# Designing a minibinder for 6-carboxy-5,6,7,8-tetrahydropterin synthase

The target is 6-carboxy-5,6,7,8-tetrahydropterin synthase from a Bdellovibrionales bacterium.

Target sequence: MSFFVHLAKENFKFSCSHFTVLSENHAERLHGHNYEMRVTLKVSELNPDLGMAFDFNEIKPVIKNLCDVLDEKILLPQNSPYVDVGQTDRQIEVQFKDKHYSFPEEDCMILDIANVTSEELARWTAEELGKTLEQDSRVEKLKVTIQETRGQSVSFVLNL

Starting binder: RRKKLRELLNFLLIYRIMTRQMRIGKSKDGEYVLSFVGRGMRFRFPTKEAAEKFKERLEKDEKFFAYVLKNQ

This is the structural model for those sequences.
């Protein structure tokens, strides 16, 4: 027996800046996105005393907090073979070929991903939430959907 | 107590994310600086070894991290 719990709120969103590498010789120009996050949990059983799949008051703030971590940030890929991310004093230095950017460190988030794409964001956020949810054996699967406003969306499914 | 569980889950999320944003650099004055990318927190040390030891402690001791964060 399985239940699907859909978690979506107006404030499960973040705005960020980035560029995506398209090849070793070409990358997008720096630009921004408004993203929405939706979370679906596959739950194998209810709490027998309460008849509830999950207490939303416990996980919704975690989802919101994860969105806030990414919000108003320049997102950078730590594991790119093409983008060098370093730091000089209070500035994050970013190099792609002959392009150089320098950003205040407080404006950046360096993610353990190879490229800043919706696919990698969906995976990265699902993995972070999965560590929170692994404490509950009743949660079988986690799906995170990352959607651009009026645009494409990408989902990542994590087995727990 | 449900409020306590919620606070713990949020703390563990922030702890995992923030510790991966730590960087050690050298200032113009020759000091070593541990900084958190995405935040304005910085800690200064006279040697690289001291900075690395502090970073390692933050990565391995959640209670120490909570103490440091509270006193910023």
């Amino acid at each position: 027996m399985s239940f699907f719990v859909h978690l979506a709120k107006e404030n499960f969103k973040f705005s960020c800046s980035h560029f995506t590498v398209l090849s070793e010789n070409h990358a997008e120009r720096l630009h921004g996105h408004n993203y929405e996050m939706r979370v679906t949990l596959k739950v194998s059983e209810l709490n027998p005393d309460l008849g509830m799949a999950f207490d939303f008051n416990e996980i919704k703030p975690v989802i919101k907090n994860l969105c806030d971590v990414l919000d108003e940030k320049i997102l950078l890929p730590q594991n790119s073979p093409y983008v060098d991310v370093g730091q000089t004093d209070r500035q994050i230095e970013v190099q792609f070929k002959d392009k150089h950017y320098s950003f205040p460190e407080e404006d950046c988030m360096i993610l353990d991903i190879a490229n800043v794409t919706s696919e990698e964001l969906a995976r990265w956020t699902a993995e972070e939430l999965g560590k929170t949810l692994e404490q509950d054996s009743r949660v079988e699967k986690l799906k995170v959907t990352i959607q651009e406003t009026r645009g494409q969306s990408v989902s990542f499914v994590l087995n727990l | 107590r449900r409020k306590k569980l919620r606070e713990l889950l949020n703390f563990l999320l922030i702890y995992r994310i923030m510790t991966r944003q730590m960087r050690i650099g050298k200032s113009k004055d020759g000091e070593y600086v541990l900084s958190f990318v995405g935040r304005g927190m910085r800690f200064r040390f006279p040697t690289k070894e001291a900075a690395e030891k502090f970073k390692e402690r933050l990565e391995k001791d959640e209670k120490f991290f909570a103490y440091v964060l509270k006193n910023q």

Every structure and effect on binding described here comes from computation, not from experiment.

## Design 1

Q: Evaluate R23Y with V37Y: is the predicted binder better, worse or equivalent?

A: Far worse, with no reliable binding pose. In the parent sequence, R23 hydrogen-bonds to target Q78, and loop residue V37 nestles against target I92, C108 and I110. Tyrosine may be too bulky for that hydrophobic patch, though either mutation could be responsible.

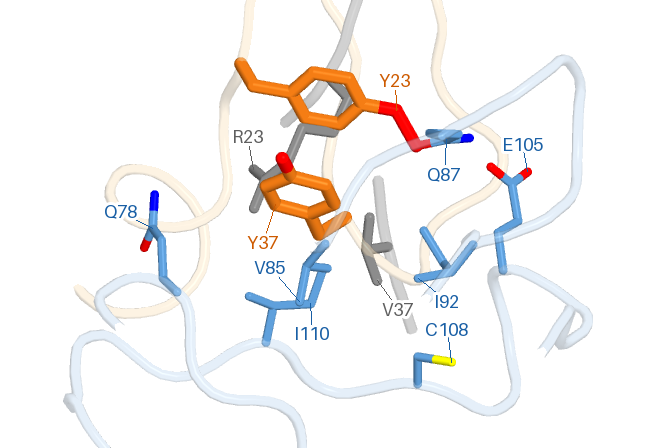
V37Y and R23Y near target Q78, I92, C108 and I110, with old side chains gray, new ones orange and target residues blue. Throughout, dashed lines are the polar contacts of just the one model drawn; the text goes by what most predictions agree on, which may be fewer bonds.

## Design 2

Q: Do R2K, R16K, Q21M and S35N make this a better predicted binder?

A: No, a much worse one, without a credible pose. The parent's R16, on the first helix, forms a salt bridge with target E128 and hydrogen-bonds to T132. Its Q21 bonds to the target's I110 backbone, and its S35 to target Q87 and E105. Lysine offers fewer bonding directions than arginine, and methionine lacks glutamine's amide, so this polar network probably suffers.

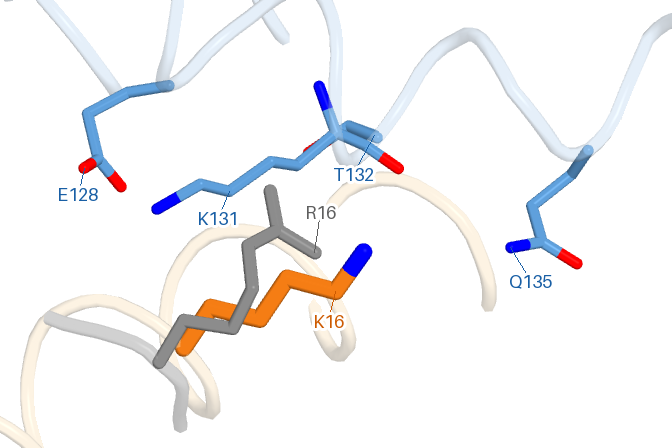
R16K beside target E128, K131 and T132.

## Design 3

Q: Is the R2Y, L13V, R23E variant predicted to strengthen or weaken binding?

A: To weaken it greatly; no dependable pose emerges. The parent's L13 rests on target N65 and L66, which a shorter valine may not reach. R23E also reverses the charge of the residue that bonds to target Q78.

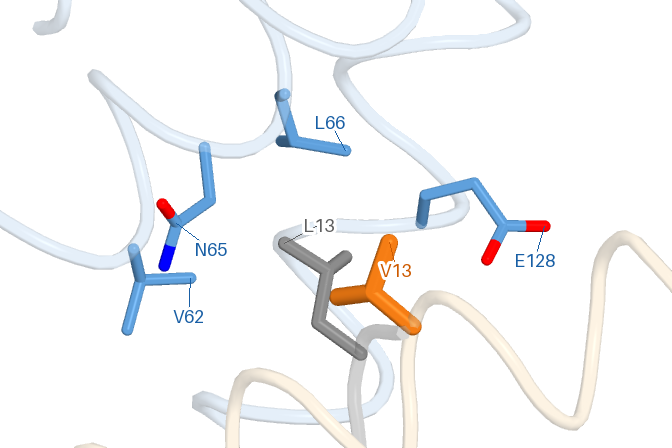
L13V beside target V62, N65, L66 and E128.

## Design 4

Q: Evaluate R20K, I24V and L69M: better, worse or equivalent in predicted binding?

A: Better, and this becomes the parent sequence. Binder position 20 loses its salt bridge to target E128, positions 24 and 69 make no stable target contact before or after, and binder L5 settles onto target E58. These contacts do not readily explain the gain.

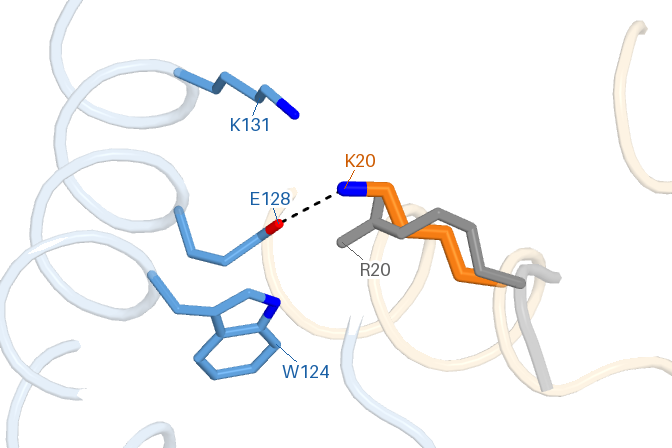
R20K near target W124, E128 and K131.

## Design 5

Q: Do K3M, K20R, S27A and Y67W give a better predicted binder?

A: No, it is about the same, so the parent sequence stays. The restored R20 forms salt bridges with target D112 and E128, while the other three positions have little or no target contact. Extra salt bridges need not help, perhaps because water competes for the charges.

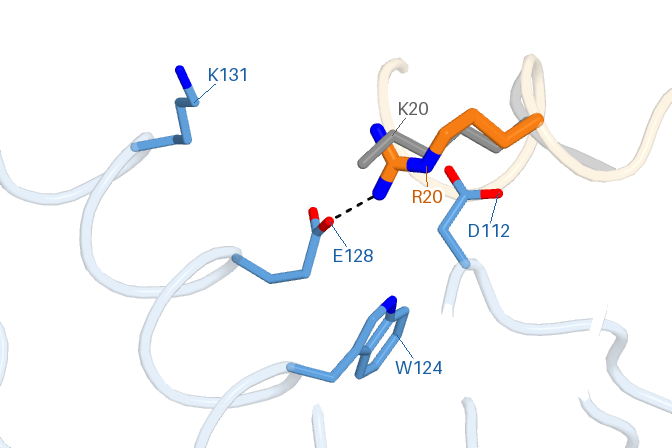
K20R near target D112, W124 and E128.

## Design 6

Q: Is the L5A, K20V, Q21A, R23Q variant expected to bind more strongly or more weakly?

A: Much more weakly, and no convincing pose is found. The alanines trim away side chains that meet the target: L5 at target E58, and Q21 at target M109 and I110. Glutamine may also be too short to replace R23 at target Q78.

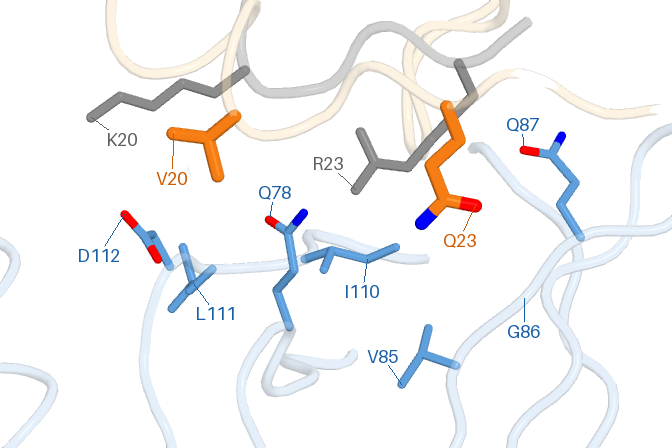
R23Q and K20V with target Q78, Q87, I110 and D112.

## Design 7

Q: Evaluate L5F, L9A, R16Q and G38Q: is predicted binding better, worse or equivalent?

A: Far worse. Binder F5 gains target F54, but A9 loses target T132, and neutral Q16 gives up the salt bridge to target E128. The parent's G38 forms backbone hydrogen bonds with target E105 and C108; Q38 keeps only a bond to C108. Neighbouring V37 also leaves target I92 and C108, suggesting that the added side chain displaces the loop.

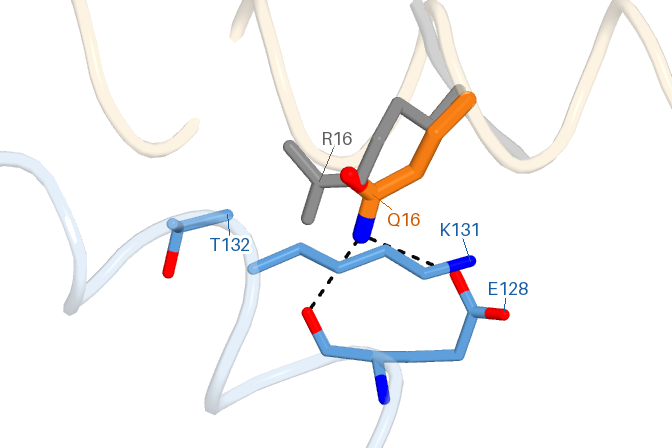
R16Q beside target E128, K131 and T132.

## Design 8

Q: Does R2W with Q21N make a better predicted binder?

A: No, a worse one. Binder position 2 trades a salt bridge with target D55 for packing on target L50. The shorter N21 keeps glutamine's contacts with target M109 and I110, though possibly with poorer geometry. Neither effect is isolated.

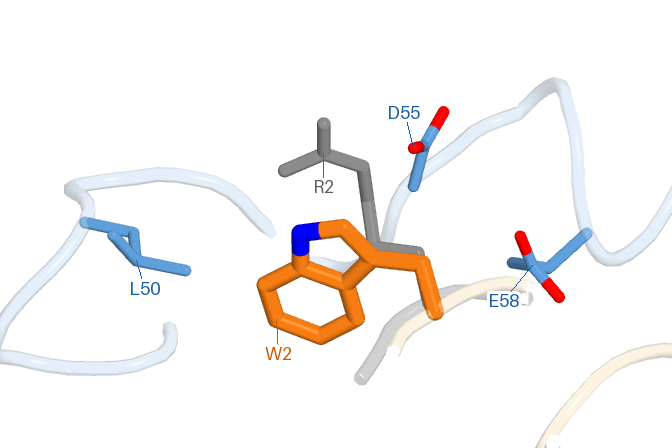
R2W near target L50, D55 and E58.

## Design 9

Q: Is the R2Y, L9F, L12V, R44L variant predicted to strengthen or weaken binding?

A: Neither; it stays about level, and the parent sequence is kept. Binder F9 adds target I59 and L133 to leucine's contacts, V12 shifts from target Q135 to T132, and R44L removes a positive charge near target R90. However, Y2 cannot salt-bridge to target D55, and binder R16 loses hydrogen bonds. Gains and losses may cancel.

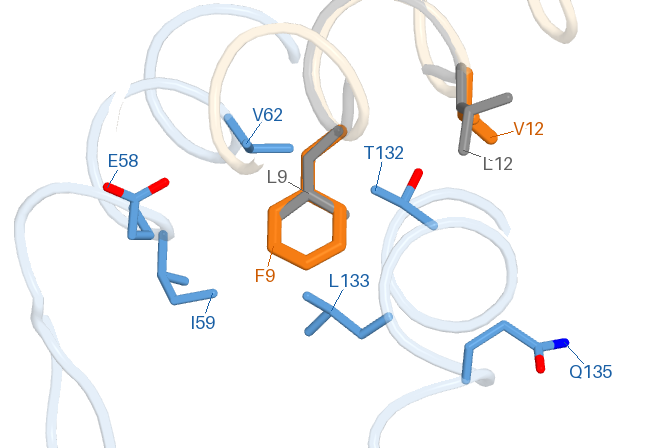
L9F and L12V among target I59, V62, T132, L133 and Q135.

## Design 10

Q: Evaluate K3L, L9E, S35Q and R44H: better, worse or equivalent as a predicted binder?

A: Worse. Binder E9 loses target V62 and brings a charge to a site that accepted leucine and phenylalanine, a plausible penalty. On the second strand, Q35 retains serine's hydrogen bond to target E105 but drops the one to Q87.

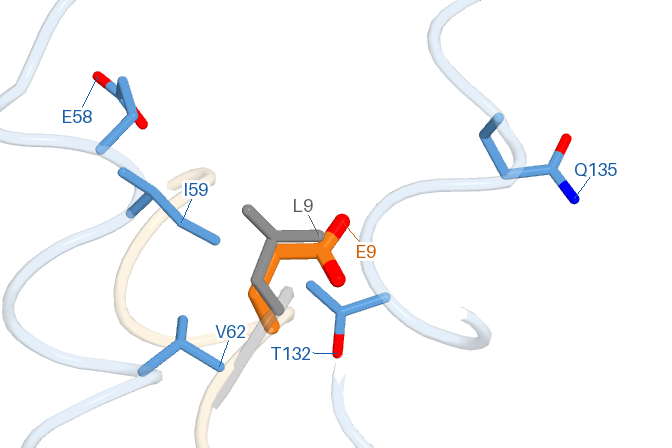
L9E near target I59, V62 and T132.

## Design 11

Q: Do I14M and R39F make this a better predicted binder?

A: Yes, they do, and both are carried into the new parent sequence. Binder position 14 shifts from target N65 to V69. In the loop, R39 only grazes target E105 and E106, whereas F39 lies against target V69 and M109. Together they probably bury more hydrophobic surface, even as binder R16 loses hydrogen bonds.

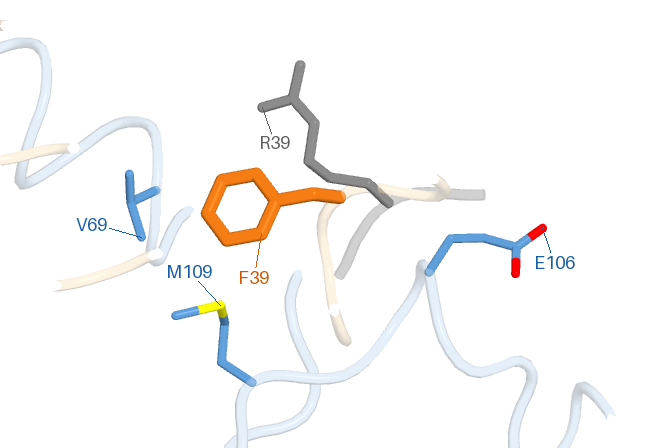
R39F beside target V69, E106 and M109.

## Design 12

Q: Is the L12H, G25A variant predicted to strengthen or weaken binding?

A: Neither; there is little change, and the parent sequence stands. Binder position 12 lets go of target Q135, while the new methyl group of A25, on the first strand, meets target Q87. One small contact seems to replace another.

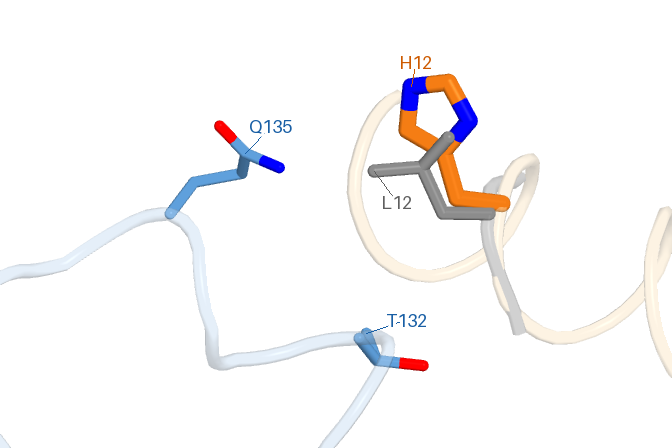
L12H near target T132 and Q135.

## Design 13

Q: Evaluate L12F, L13F and R16V: is the predicted binder better, worse or equivalent?

A: Worse. Binder F12 moves from target Q135 to K131 and T132, but F13 loses contact with target E128, and V16 cannot form the salt bridge to it. Binder L9 and N10 also leave target V62, so the larger rings may be shifting the helix.

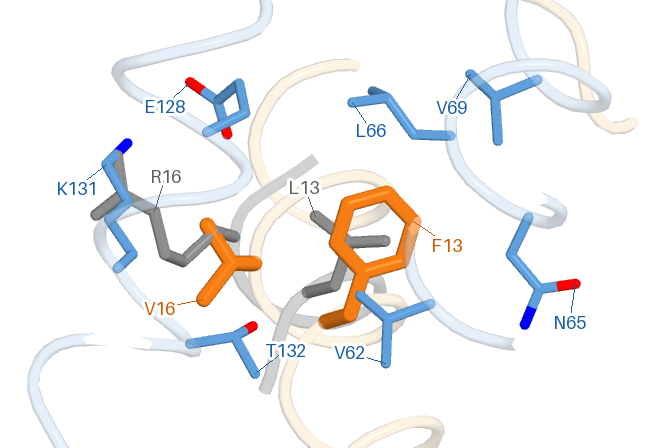
L13F and R16V with target V62, N65, L66, E128 and K131.

## Design 14

Q: Do L12F, R23F, S35N and V37A yield a better predicted binder?

A: No, a worse one. Binder F23 swaps the hydrogen bond to target Q78 for packing on Q87, and N35 loses serine's bonds to target Q87 and E105. F12 scarcely reaches the target. A37 appears too small to fill valine's place against target I92, C108 and I110.

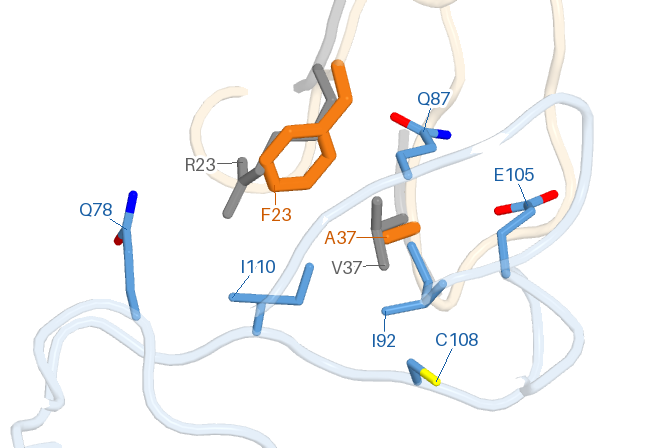
V37A and R23F with target Q78, Q87, I92, C108 and I110.

## Design 15

Q: Is the L12H, G25A, Y32W variant expected to strengthen or weaken binding?

A: Neither, so the parent sequence is retained. As in design 12, the binder loses its position 12 contact with target Q135 and gains A25 against target Q87. Binder position 32 stays off the target with either ring, consistent with Y32W adding nothing.

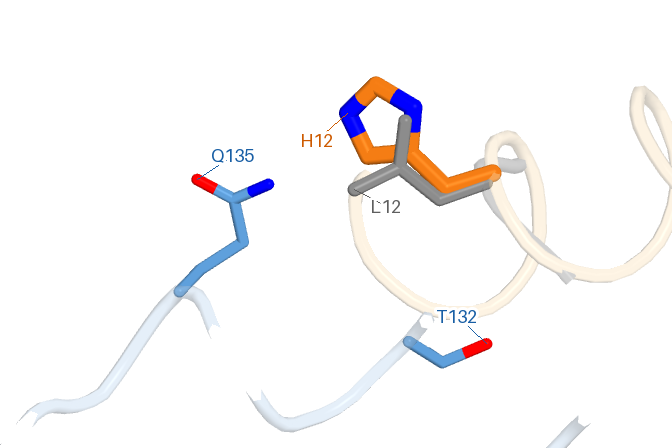
L12H beside target T132 and Q135.

## Design 16

Q: Evaluate K4E, L5E, Q21F and G38A: better, worse or equivalent in predicted binding?

A: Far worse, with no trustworthy pose. The two new glutamates replace residues near target E58, inviting repulsion. Binder F21 has no amide to bond with the target's I110 backbone, and even alanine may crowd the spot where G38 meets target E105 and C108.

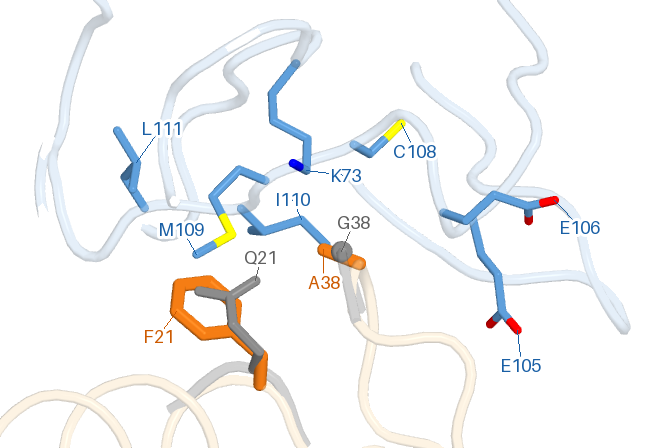
G38A and Q21F near target E105, C108, M109 and I110.

## Design 17

Q: Do R1H, L12H, G25A and V33L make a better predicted binder?

A: Yes, and all four enter the parent sequence. Binder A25 again meets target Q87, and L33 reaches target D89, which valine did not. The backbones of binder K26 and K28 also hydrogen-bond to D89. Because L12H with G25A was neutral, the gain presumably requires R1H or V33L. H1 makes no stable target contact, so V33L is the likelier contributor.

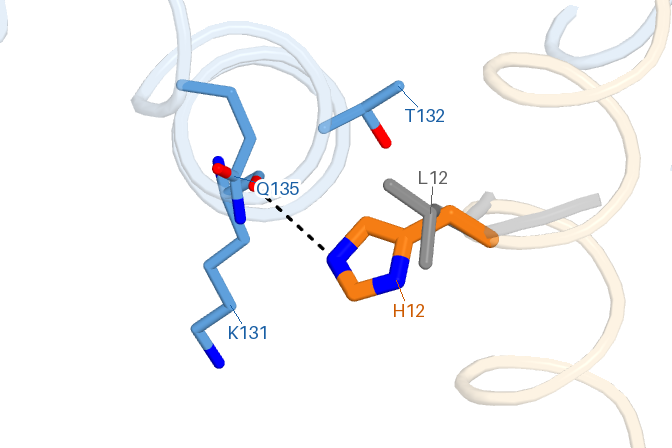
L12H near target K131, T132 and Q135.

## Design 18

Q: Is the R2K, F11Q, Y67W variant predicted to strengthen or weaken binding?

A: Neither; the parent sequence stays. Binder position 2 loses its packing on target E58, apparently a dispensable contact. Binder positions 11 and 67 remain clear of the target.

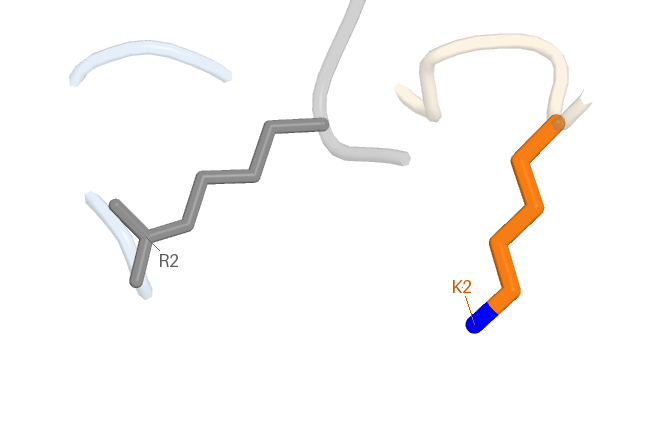
R2K, with the old binder laid onto the new pose and no target residue near enough to draw.

## Design 19

Q: Evaluate R16Q, I17V, L33W and V37Y: is the predicted binder better, worse or equivalent?

A: Far worse. Binder Q16 still makes hydrogen bonds but lacks the salt bridge to target E128. The shorter V17 loses target W124, and W33 only brushes target D89. Y37 gains target Q87 and E105 but leaves C108, while binder K26 loses its backbone bond to target D89. The two large rings may be pushing the binder's sheet out of place.

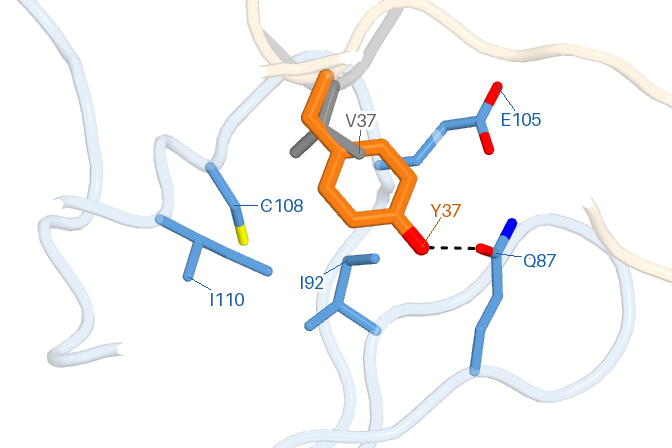
V37Y among target Q87, I92, E105, C108 and I110.

## What this target wants

Design 17 is the best overall, with a confidently modelled interface and far better predicted binding than the start. It carries R1H, L12H, I14M, R20K, I24V, G25A, V33L, R39F and L69M.

Final binder: HRKKLRELLNFHLMYRIMTKQMRVAKSKDGEYLLSFVGFGMRFRFPTKEAAEKFKERLEKDEKFFAYVMKNQ

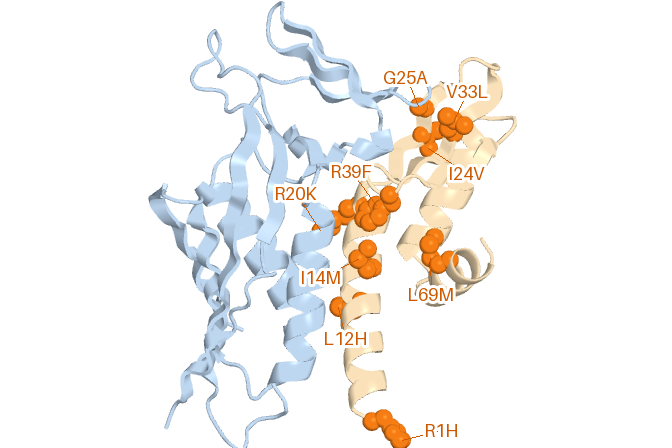
The whole final complex, with the target pale blue, the binder pale orange and side chains that differ from the start as orange spheres.

Every design combines mutations, so preferences at single positions are inferences.

Along the binder's first helix, the predictions favor hydrophobic side chains against the target's helices: L5 at E58, leucine or phenylalanine at position 9 by V62 and T132, L13 at L66, M14 at V69, and I17 at V69 and W124. They also favor binder R16, charge-paired with target E128, and binder Q21, bonded to the target's I110 backbone.

In the binder's loop, they favor a compact V37 against target I92, C108 and I110, glycine at 38 for close backbone bonding, and an aromatic F39 at target V69. On the strands, they favor binder R23 for target Q78, a small polar S35 for target Q87, and probably L33 beside target D89, with A25 compatible. Binder positions 2, 11, 12, 20, 32 and 67 appear more forgiving.

The predictions argue against acidic residues at binder positions 5 and 9, shortening the helix's hydrophobic contacts, replacing R16, Q21, R23 or S35, making position 37 much larger or smaller, and adding a side chain at 38.